This site on mannose-6-phosphate isomerase from Paenibacillus poses a problem of mixed charge: an acidic helix lies beside strands carrying both acidic and basic side chains, and an antibody Fv has to accommodate them all. Every structure and binding effect here is a computational judgment from a predicted interface, with nothing measured.

Target: MNECLRPVMDWLDEHMGRSLHIRKAEQGDTDEVRLKLEHTDIRDDRSHALDDYTGGPVLILQGEGRVIQPGGTELNLPGNAFLIPVENIMQARIDGQTITVETGRARYDITES

Starting Fv: VH: EVQLVQSGPELKKPGASVKVSCKASGYDFTDYIINWVRQAPGQGLEWMGWIDTDFGEPTYADDFKGRFVFSLDTSVSTAYLQISSLKAEDTAVYYCERKGADSNWGQGTLVTVSS VL: DIQVTQSPSSLSASVGDRVTITCITSTDESFGVNWYQQKPGKVPKLLISGFDRLRPGVPSRFSGSGSGTDFTLTISSLQPEDVATYYCLQKGLYPHTFGQGTKVEIK

Backbone model:
Amino acid sequence: MNECLRPVMDWLDEHMGRSLHIRKAEQGDTDEVRLKLEHTDIRDDRSHALDDYTGGPVLILQGEGRVIQPGGTELNLPGNAFLIPVENIMQARIDGQTITVETGRARYDITES
Amino acid sequence: EVQLVQSGPELKKPGASVKVSCKASGYDFTDYIINWVRQAPGQGLEWMGWIDTDFGEPTYADDFKGRFVFSLDTSVSTAYLQISSLKAEDTAVYYCERKGADSNWGQGTLVTVSS
Amino acid sequence: DIQVTQSPSSLSASVGDRVTITCITSTDESFGVNWYQQKPGKVPKLLISGFDRLRPGVPSRFSGSGSGTDFTLTISSLQPEDVATYYCLQKGLYPHTFGQGTKVEIK
């Protein structure tokens, strides 16, 4: 198990059932999602079904949620899930009610709301 | 302090209906999912499903699809379990539980179904 | 269709004995299982989350271990107040599933 992954899994398990706000930043792109965390899992995604990431384990945050557009418009969260590729987690840090996950490609800030 | 206070015991005849309440206090009700768990006399715990307290969407385990209905009244921070067409095998203690790492359970509601 | 099997179904041990309860799941549990204690006439109490996270206020003689499909609850030195039925809960795939329980008694 990646040494940085375990703190992320523990934090999510502690916040099961909670409303979360997720901000993903990747080279000038920002995605915002809110969801109520109904369960989590890790799957080995060899099909490359997720974004343009390569194969490897994917952390699944599942729950009813919304994608928050610029200007505040909300759309349904596709598949009721938010996915984080976790093969290359470089750092995970807890600061208050926020966990920050840095991967080789993106930064994720997950806040209990 | 987080509390889940359930309605009192029920004695019912087969074919009747019952509605169990679970009133929450000490936290923001819509921030947490509510689980329902059954325990027949002398038996183990059985997960029935949950309800999303924000959108009101229930999820049921297969054995509880049909006669079992979860609902909410968020104005009074209360979750409900309704059982219709009661059968003798529905006799059990029914628990509500706030889902999360700090597991909080209601005290349980005994529903007895007998002729 | 998820199966969760606990072993043994019951046991009787002396105060001070090491007690081990196992939980076998039919699917991999990436986030582990939960362990609950239910004392006679009481509501269930969460002891251990996931793989090994001991809940606040739970005595340190309780521990969890395992991964994949095989999980263990250990009581390092059984005490009279540990008389209870213990349940594991599979929490990865829906539907969530309790094991059938393990009843622990004192000789």

Numbering is sequential along each chain. Each trial modifies the parent, meaning the best design so far.

Let's talk about heavy-chain p.Asp54Ser/p.Phe55Lys. Asp54 grazes target Arg34 and Lys36, while Phe55 packs against target Glu64 and Arg66. The pair is predicted to hurt binding badly. No reliable pose emerges; losing the ring may matter, but the mutations cannot be separated.

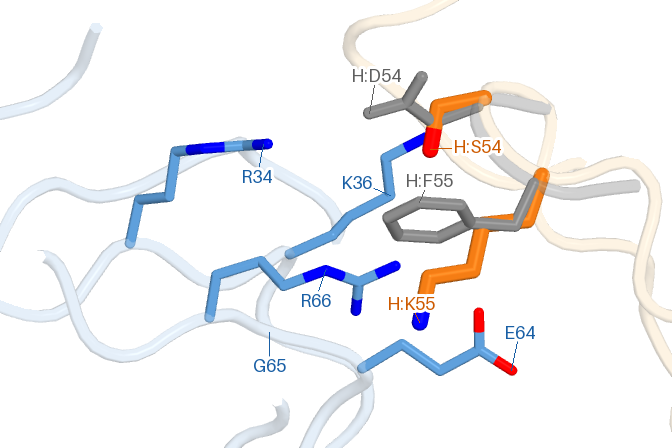
Heavy-chain p.Asp54Ser/p.Phe55Lys overlaid on the parent's pose near target Arg34, Lys36, Glu64 and Arg66, with old side chains gray, new ones orange and target residues blue. Only one of the repeated predictions is pictured each time, with dashes for its possible hydrogen bonds; the text goes by what most predictions agree on, which may be fewer bonds.

The next trial combines heavy-chain p.Asp54Asn, at that same peripheral position, with light-chain p.Lys91Glu, where the lysine forms a salt bridge with target Asp13. What this does to predicted binding is weaken it sharply. The placement becomes uncertain, plausibly because glutamate repels Asp13, though either mutation could contribute.

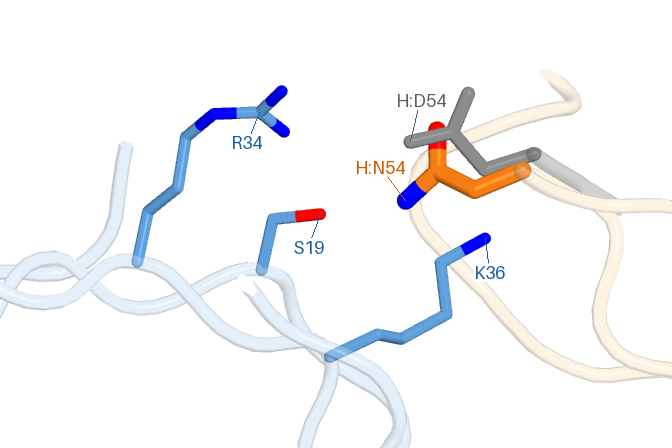
Heavy-chain p.Asp54Asn overlaid on the parent's pose near target Ser19, Arg34 and Lys36.

Light-chain p.Ser30Lys replaces a CDR-L1 serine that rests on target Ile42 and hydrogen-bonds to its backbone. With it installed, the Fv is predicted to be a superior binder, and becomes the parent. Lysine keeps the hydrogen bond and adds a salt bridge to target Asp41, the likely benefit. Heavy-chain Asp31 and Ile33 also gain backbone hydrogen bonds to target Ser19 and Gly17.

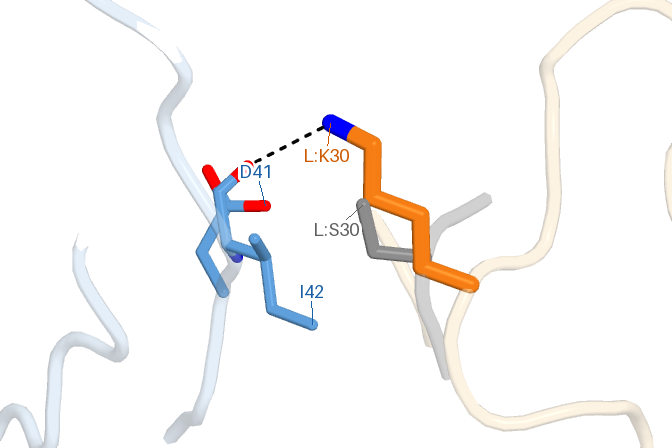
Light-chain p.Ser30Lys with target Asp41 and Ile42.

In light-chain p.Lys91Asn/p.Tyr94Asn, the lysine being replaced pairs with target Asp13, and the tyrosine contacts target His39 and the Glu38 backbone. This variant is expected to engage the target far less tightly than the parent. It has no dependable pose; perhaps the short amides leave too much space unfilled.

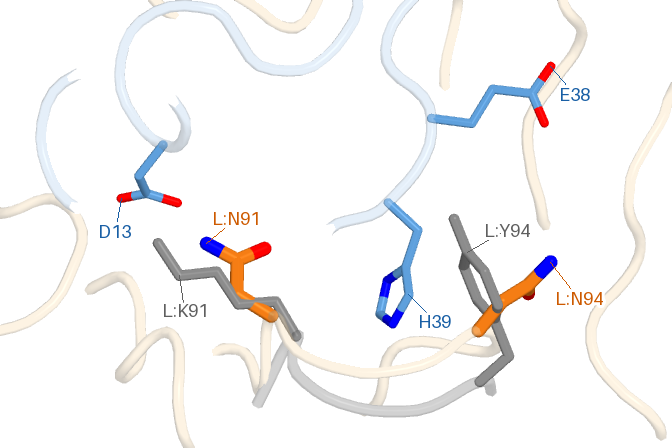
Light-chain p.Lys91Asn/p.Tyr94Asn overlaid on the parent's pose near target Asp13, Glu38 and His39.

Consider heavy-chain p.Phe55Leu with light-chain p.Arg53Thr. The phenylalanine lies against target Glu64 and Arg66, and the arginine bridges to target Asp10, Asp13 and Glu14. Modelled binding suffers greatly, with no trustworthy pose. Removing a cation from the acidic helix is a plausible cause, confounded by the lost ring.

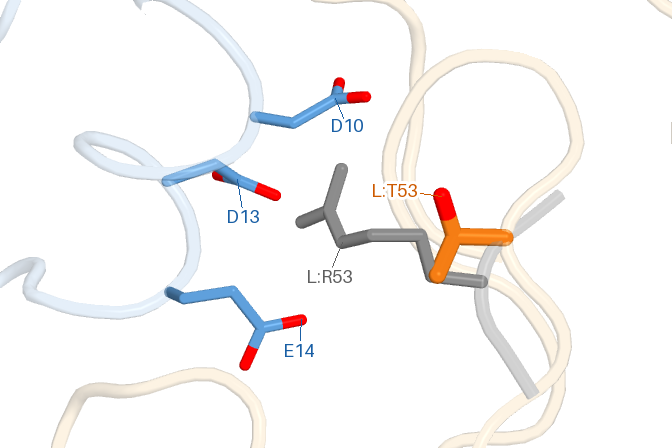
Light-chain p.Arg53Thr with target Asp10, Asp13 and Glu14.

Light-chain p.Asp52Tyr changes a CDR-L2 aspartate paired with target Arg6. Its computed effect is to weaken binding severely. The complex cannot be placed reliably, which could reflect the lost charge, the added bulk or both.

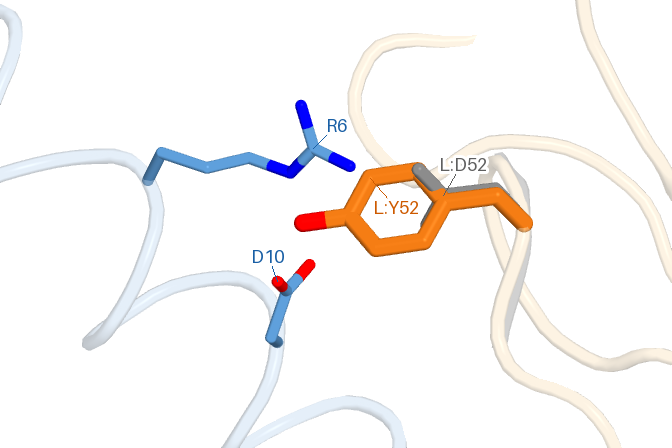
Light-chain p.Asp52Tyr overlaid on the parent's pose near target Arg6 and Asp10.

Light-chain p.Leu93Met/p.Tyr94His alters CDR-L3, where leucine brushes target His39 and tyrosine packs against it while hydrogen-bonding to the target Glu38 backbone. With both installed, the Fv should be a better binder by prediction, and is carried forward. Methionine lightly touches target His39 and Asp41; histidine keeps the packing but loses the hydrogen bond. These contacts do not explain the gain.

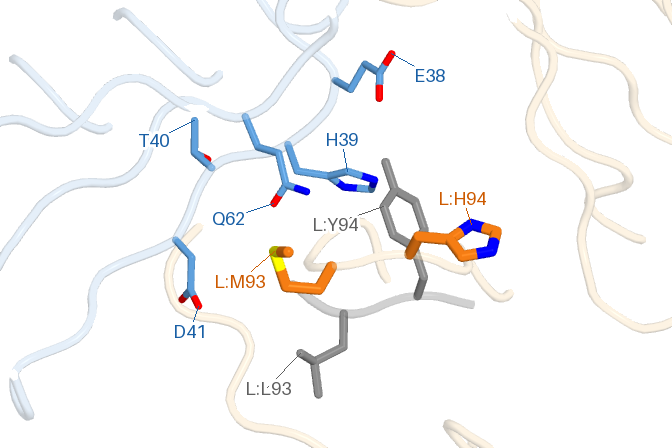
Light-chain p.Leu93Met/p.Tyr94His with target Glu38, His39 and Asp41.

Heavy-chain p.Glu57Ile replaces a CDR-H2 glutamate pressed against the like-charged target Glu64. The variant is predicted to bind about as tightly as the parent, which stays. Isoleucine still packs there, now joined by heavy-chain Asp52. Any relief of repulsion may be offset by putting a hydrocarbon beside a carboxylate.

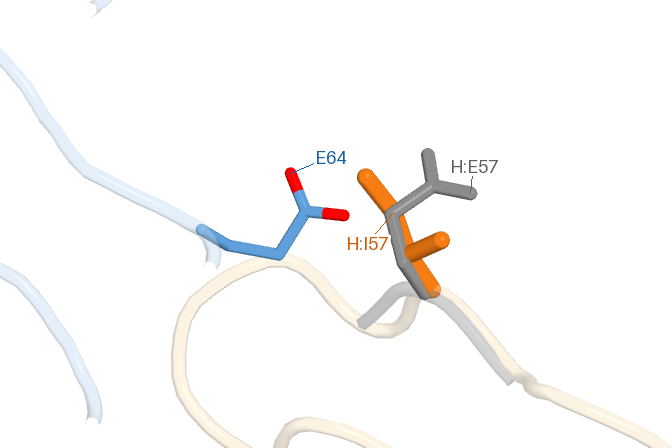
Heavy-chain p.Glu57Ile with target Glu64.

Now take light-chain p.Phe31Arg, where the ring nestles among target Met9, Thr40, Asp41 and Ile42. It greatly harms predicted binding and leaves no credible pose. This partly hydrophobic patch probably accommodates a buried charge poorly.

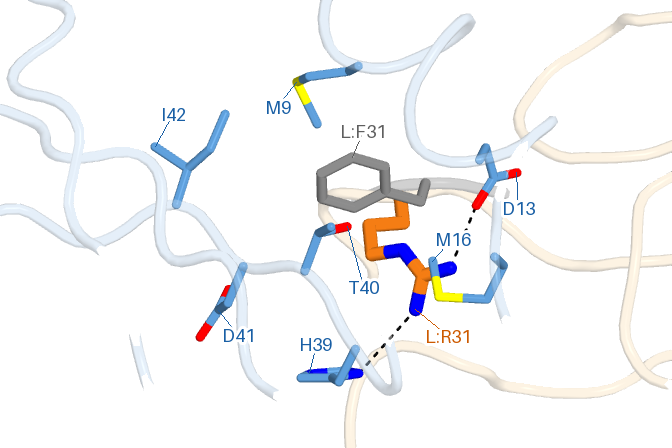
Light-chain p.Phe31Arg with target Met9, Thr40, Asp41 and Ile42.

Light-chain p.Arg55Asn replaces the CDR-L2 arginine that pairs with target Glu14. What it does to modelled binding is weaken it drastically. No firm pose remains, presumably because asparagine has neither the reach nor the charge for that salt bridge.

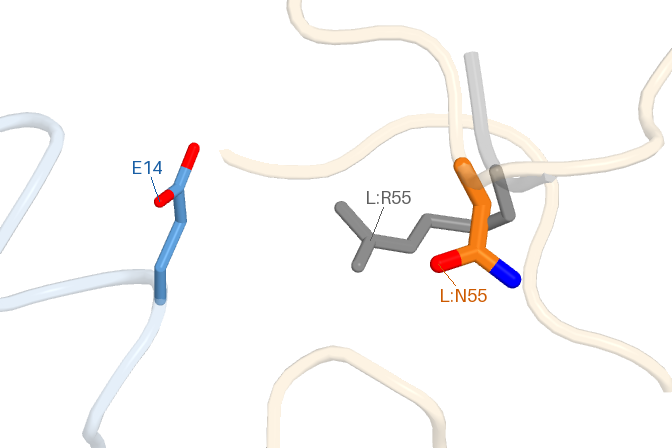
Light-chain p.Arg55Asn with target Glu14.

Heavy-chain p.Asp52Asn neutralizes an aspartate that bridges to target Lys36 but sits near the acidic target Glu38. With it installed, the Fv is computed to be a roughly equivalent binder, so the parent stands. Asparagine hydrogen-bonds to Glu38 and packs against target Lys36 and Glu64, while heavy-chain Asp54 takes over the salt bridge. The exchanges appear to cancel.

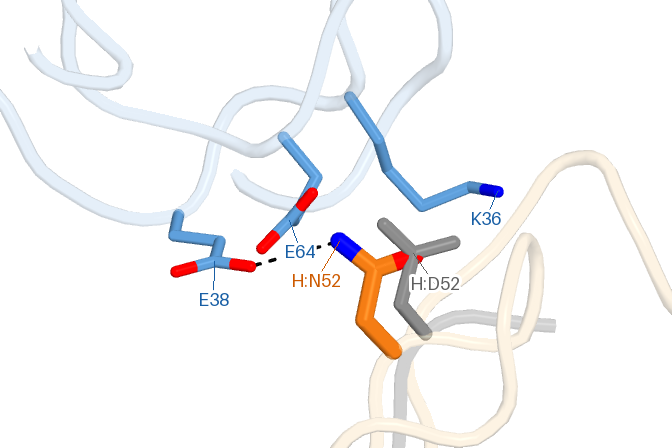
Heavy-chain p.Asp52Asn with target Lys36, Glu38 and Glu64.

Heavy-chain p.Tyr32Pro replaces a CDR-H1 tyrosine that both packs against and hydrogen-bonds to target Arg18. The Fv bearing it is expected to hold the target much less tightly than the parent, and its pose is unresolved. Proline cannot reproduce those contacts and may also distort the loop.

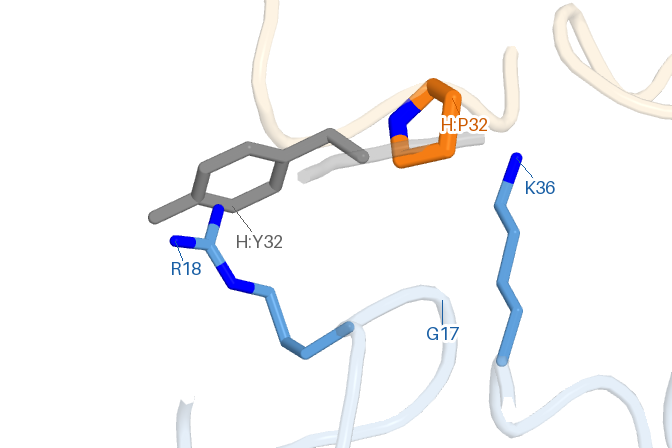
Heavy-chain p.Tyr32Pro with target Gly17, Arg18 and Lys36.

Let's look at heavy-chain p.Phe55Glu with light-chain p.Asp52Ala. The ring covers target Glu64, Gly65 and Arg66, whereas the aspartate now only skims target Arg6. Predicted binding is hurt badly, and no convincing pose forms. An acid beside Glu64 is a reasonable suspect, though untested alone.

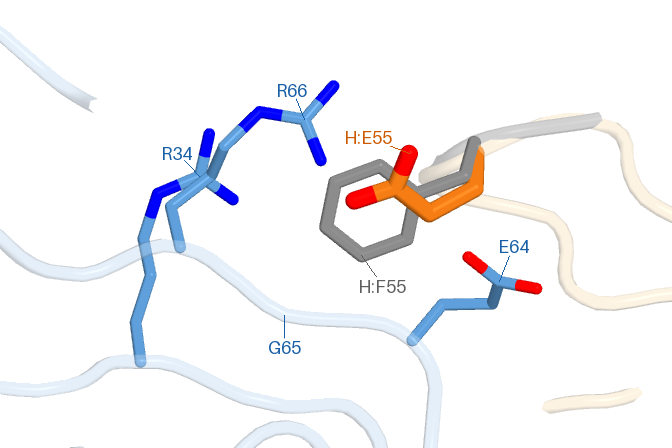
Heavy-chain p.Phe55Glu overlaid on the parent's pose near target Glu64, Gly65 and Arg66.

Heavy-chain p.Gly100Tyr comes with light-chain p.Arg53Tyr. The glycine just reaches target Met16, and the arginine engages target Asp10, Asp13 and Glu14. Together they weaken computed binding greatly. Without a settled pose, crowding in CDR-H3 and lost salt bridges both remain possible explanations.

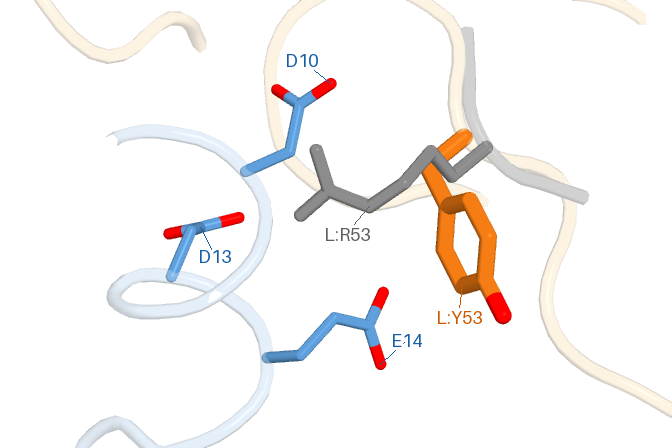
Light-chain p.Arg53Tyr overlaid on the parent's pose near target Asp10, Asp13 and Glu14.

Heavy-chain p.Glu57Thr revisits the glutamate facing target Glu64. With threonine installed, the Fv is predicted to be a stronger binder, and becomes the parent. The new side chain hydrogen-bonds to Glu64. Since isoleucine also removes the charge without a clear gain, the hydroxyl probably makes the difference.

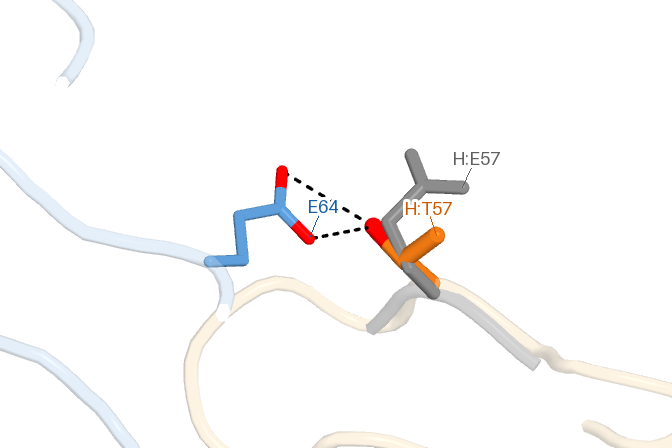
Heavy-chain p.Glu57Thr with target Glu64.

In heavy-chain p.Lys99Phe with light-chain p.Gly92Ala, the CDR-H3 lysine lies against target Gly17 and Glu38, and the glycine grazes target His39. This variant is modelled to engage more tightly than the parent, and both mutations are kept. Phenylalanine packs against target Met16, while alanine stays in light contact with His39. Hydrophobic packing is the likelier benefit, but neither is tested separately.

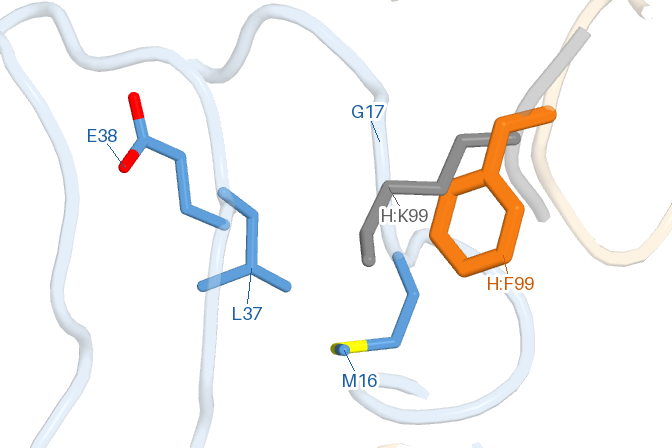
Heavy-chain p.Lys99Phe with target Met16, Gly17 and Glu38.

Turn to light-chain p.Gly32Lys/p.Lys91Tyr. The glycine has no persistent target contact, and the lysine bridges to target Asp13. The pair helps predicted binding and is adopted. Lys32 hydrogen-bonds to target Thr40, including its backbone, while Tyr91 hydrogen-bonds to Asp13 and packs against it and target Met16. Together these apparently outweigh the lost salt bridge and the loosening of light-chain Lys30 from target Ile42 and light-chain Phe31 from target Met9 and Thr40.

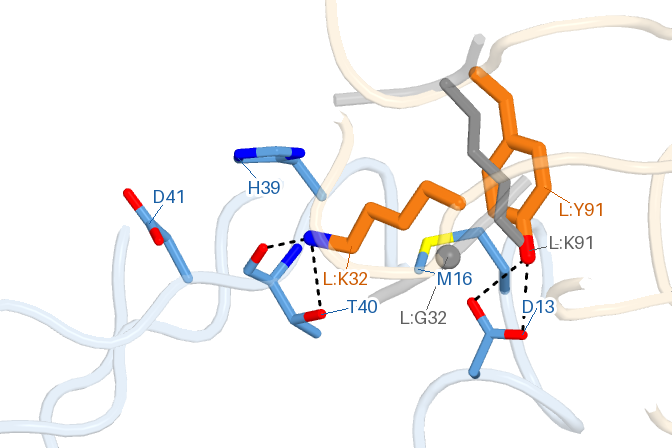
Light-chain p.Gly32Lys/p.Lys91Tyr with target Asp13, Met16 and Thr40.

Heavy-chain p.Phe55Leu with light-chain p.Arg55His replaces the ring over target Glu64, Gly65 and Arg66 and the arginine paired with target Glu14. The predicted effect is much weaker binding. Leucine reaches only Glu64, histidine makes no lasting contact, and packing also slips at heavy-chain Phe99. Both shorter side chains may contribute.

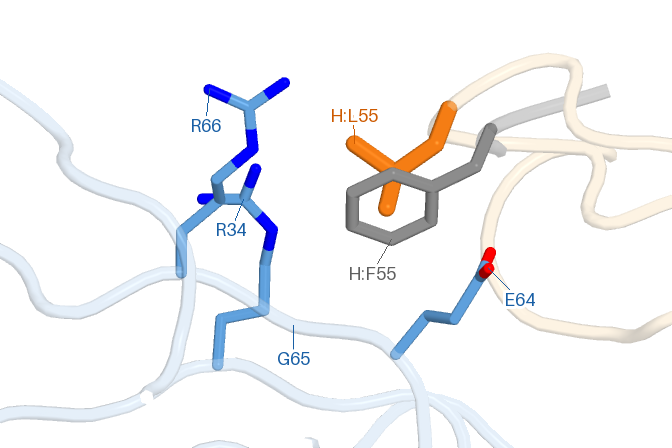
Heavy-chain p.Phe55Leu with target Glu64, Gly65 and Arg66.

The best design overall carries heavy-chain p.Glu57Thr/p.Lys99Phe and light-chain p.Ser30Lys/p.Gly32Lys/p.Lys91Tyr/p.Gly92Ala/p.Leu93Met/p.Tyr94His. Its modelled interface is confident, and it is predicted to bind far better than the starting Fv.

Final Fv: VH: EVQLVQSGPELKKPGASVKVSCKASGYDFTDYIINWVRQAPGQGLEWMGWIDTDFGTPTYADDFKGRFVFSLDTSVSTAYLQISSLKAEDTAVYYCERFGADSNWGQGTLVTVSS VL: DIQVTQSPSSLSASVGDRVTITCITSTDEKFKVNWYQQKPGKVPKLLISGFDRLRPGVPSRFSGSGSGTDFTLTISSLQPEDVATYYCLQYAMHPHTFGQGTKVEIK

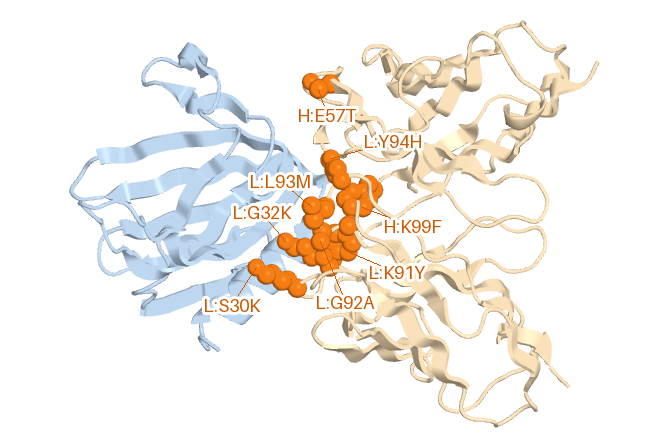
The final complex, with the target pale blue, the binder pale orange and side chains that differ from the start shown as orange spheres.

The predictions favor cations facing the target's acids: light-chain Arg55 at Glu14, light-chain Lys30 at Asp41 and probably light-chain Arg53 at Asp13 and Glu14. They favor hydrogen bonding from heavy-chain Thr57 to target Glu64, and aromatic heavy-chain Tyr32 against target Arg18. Evidence from paired mutations supports rings at heavy-chain 55, over target Glu64 to Arg66, and at heavy-chain 99 and light-chain 91, around target Met16, along with light-chain Lys32 at target Thr40. Heavy-chain 52 accepts either aspartate or asparagine near target Lys36. The changes to avoid, by these predictions, are arginine at light-chain 31, tyrosine at light-chain 52, proline at heavy-chain 32, and shorter or uncharged replacements for the arginines facing the acidic helix.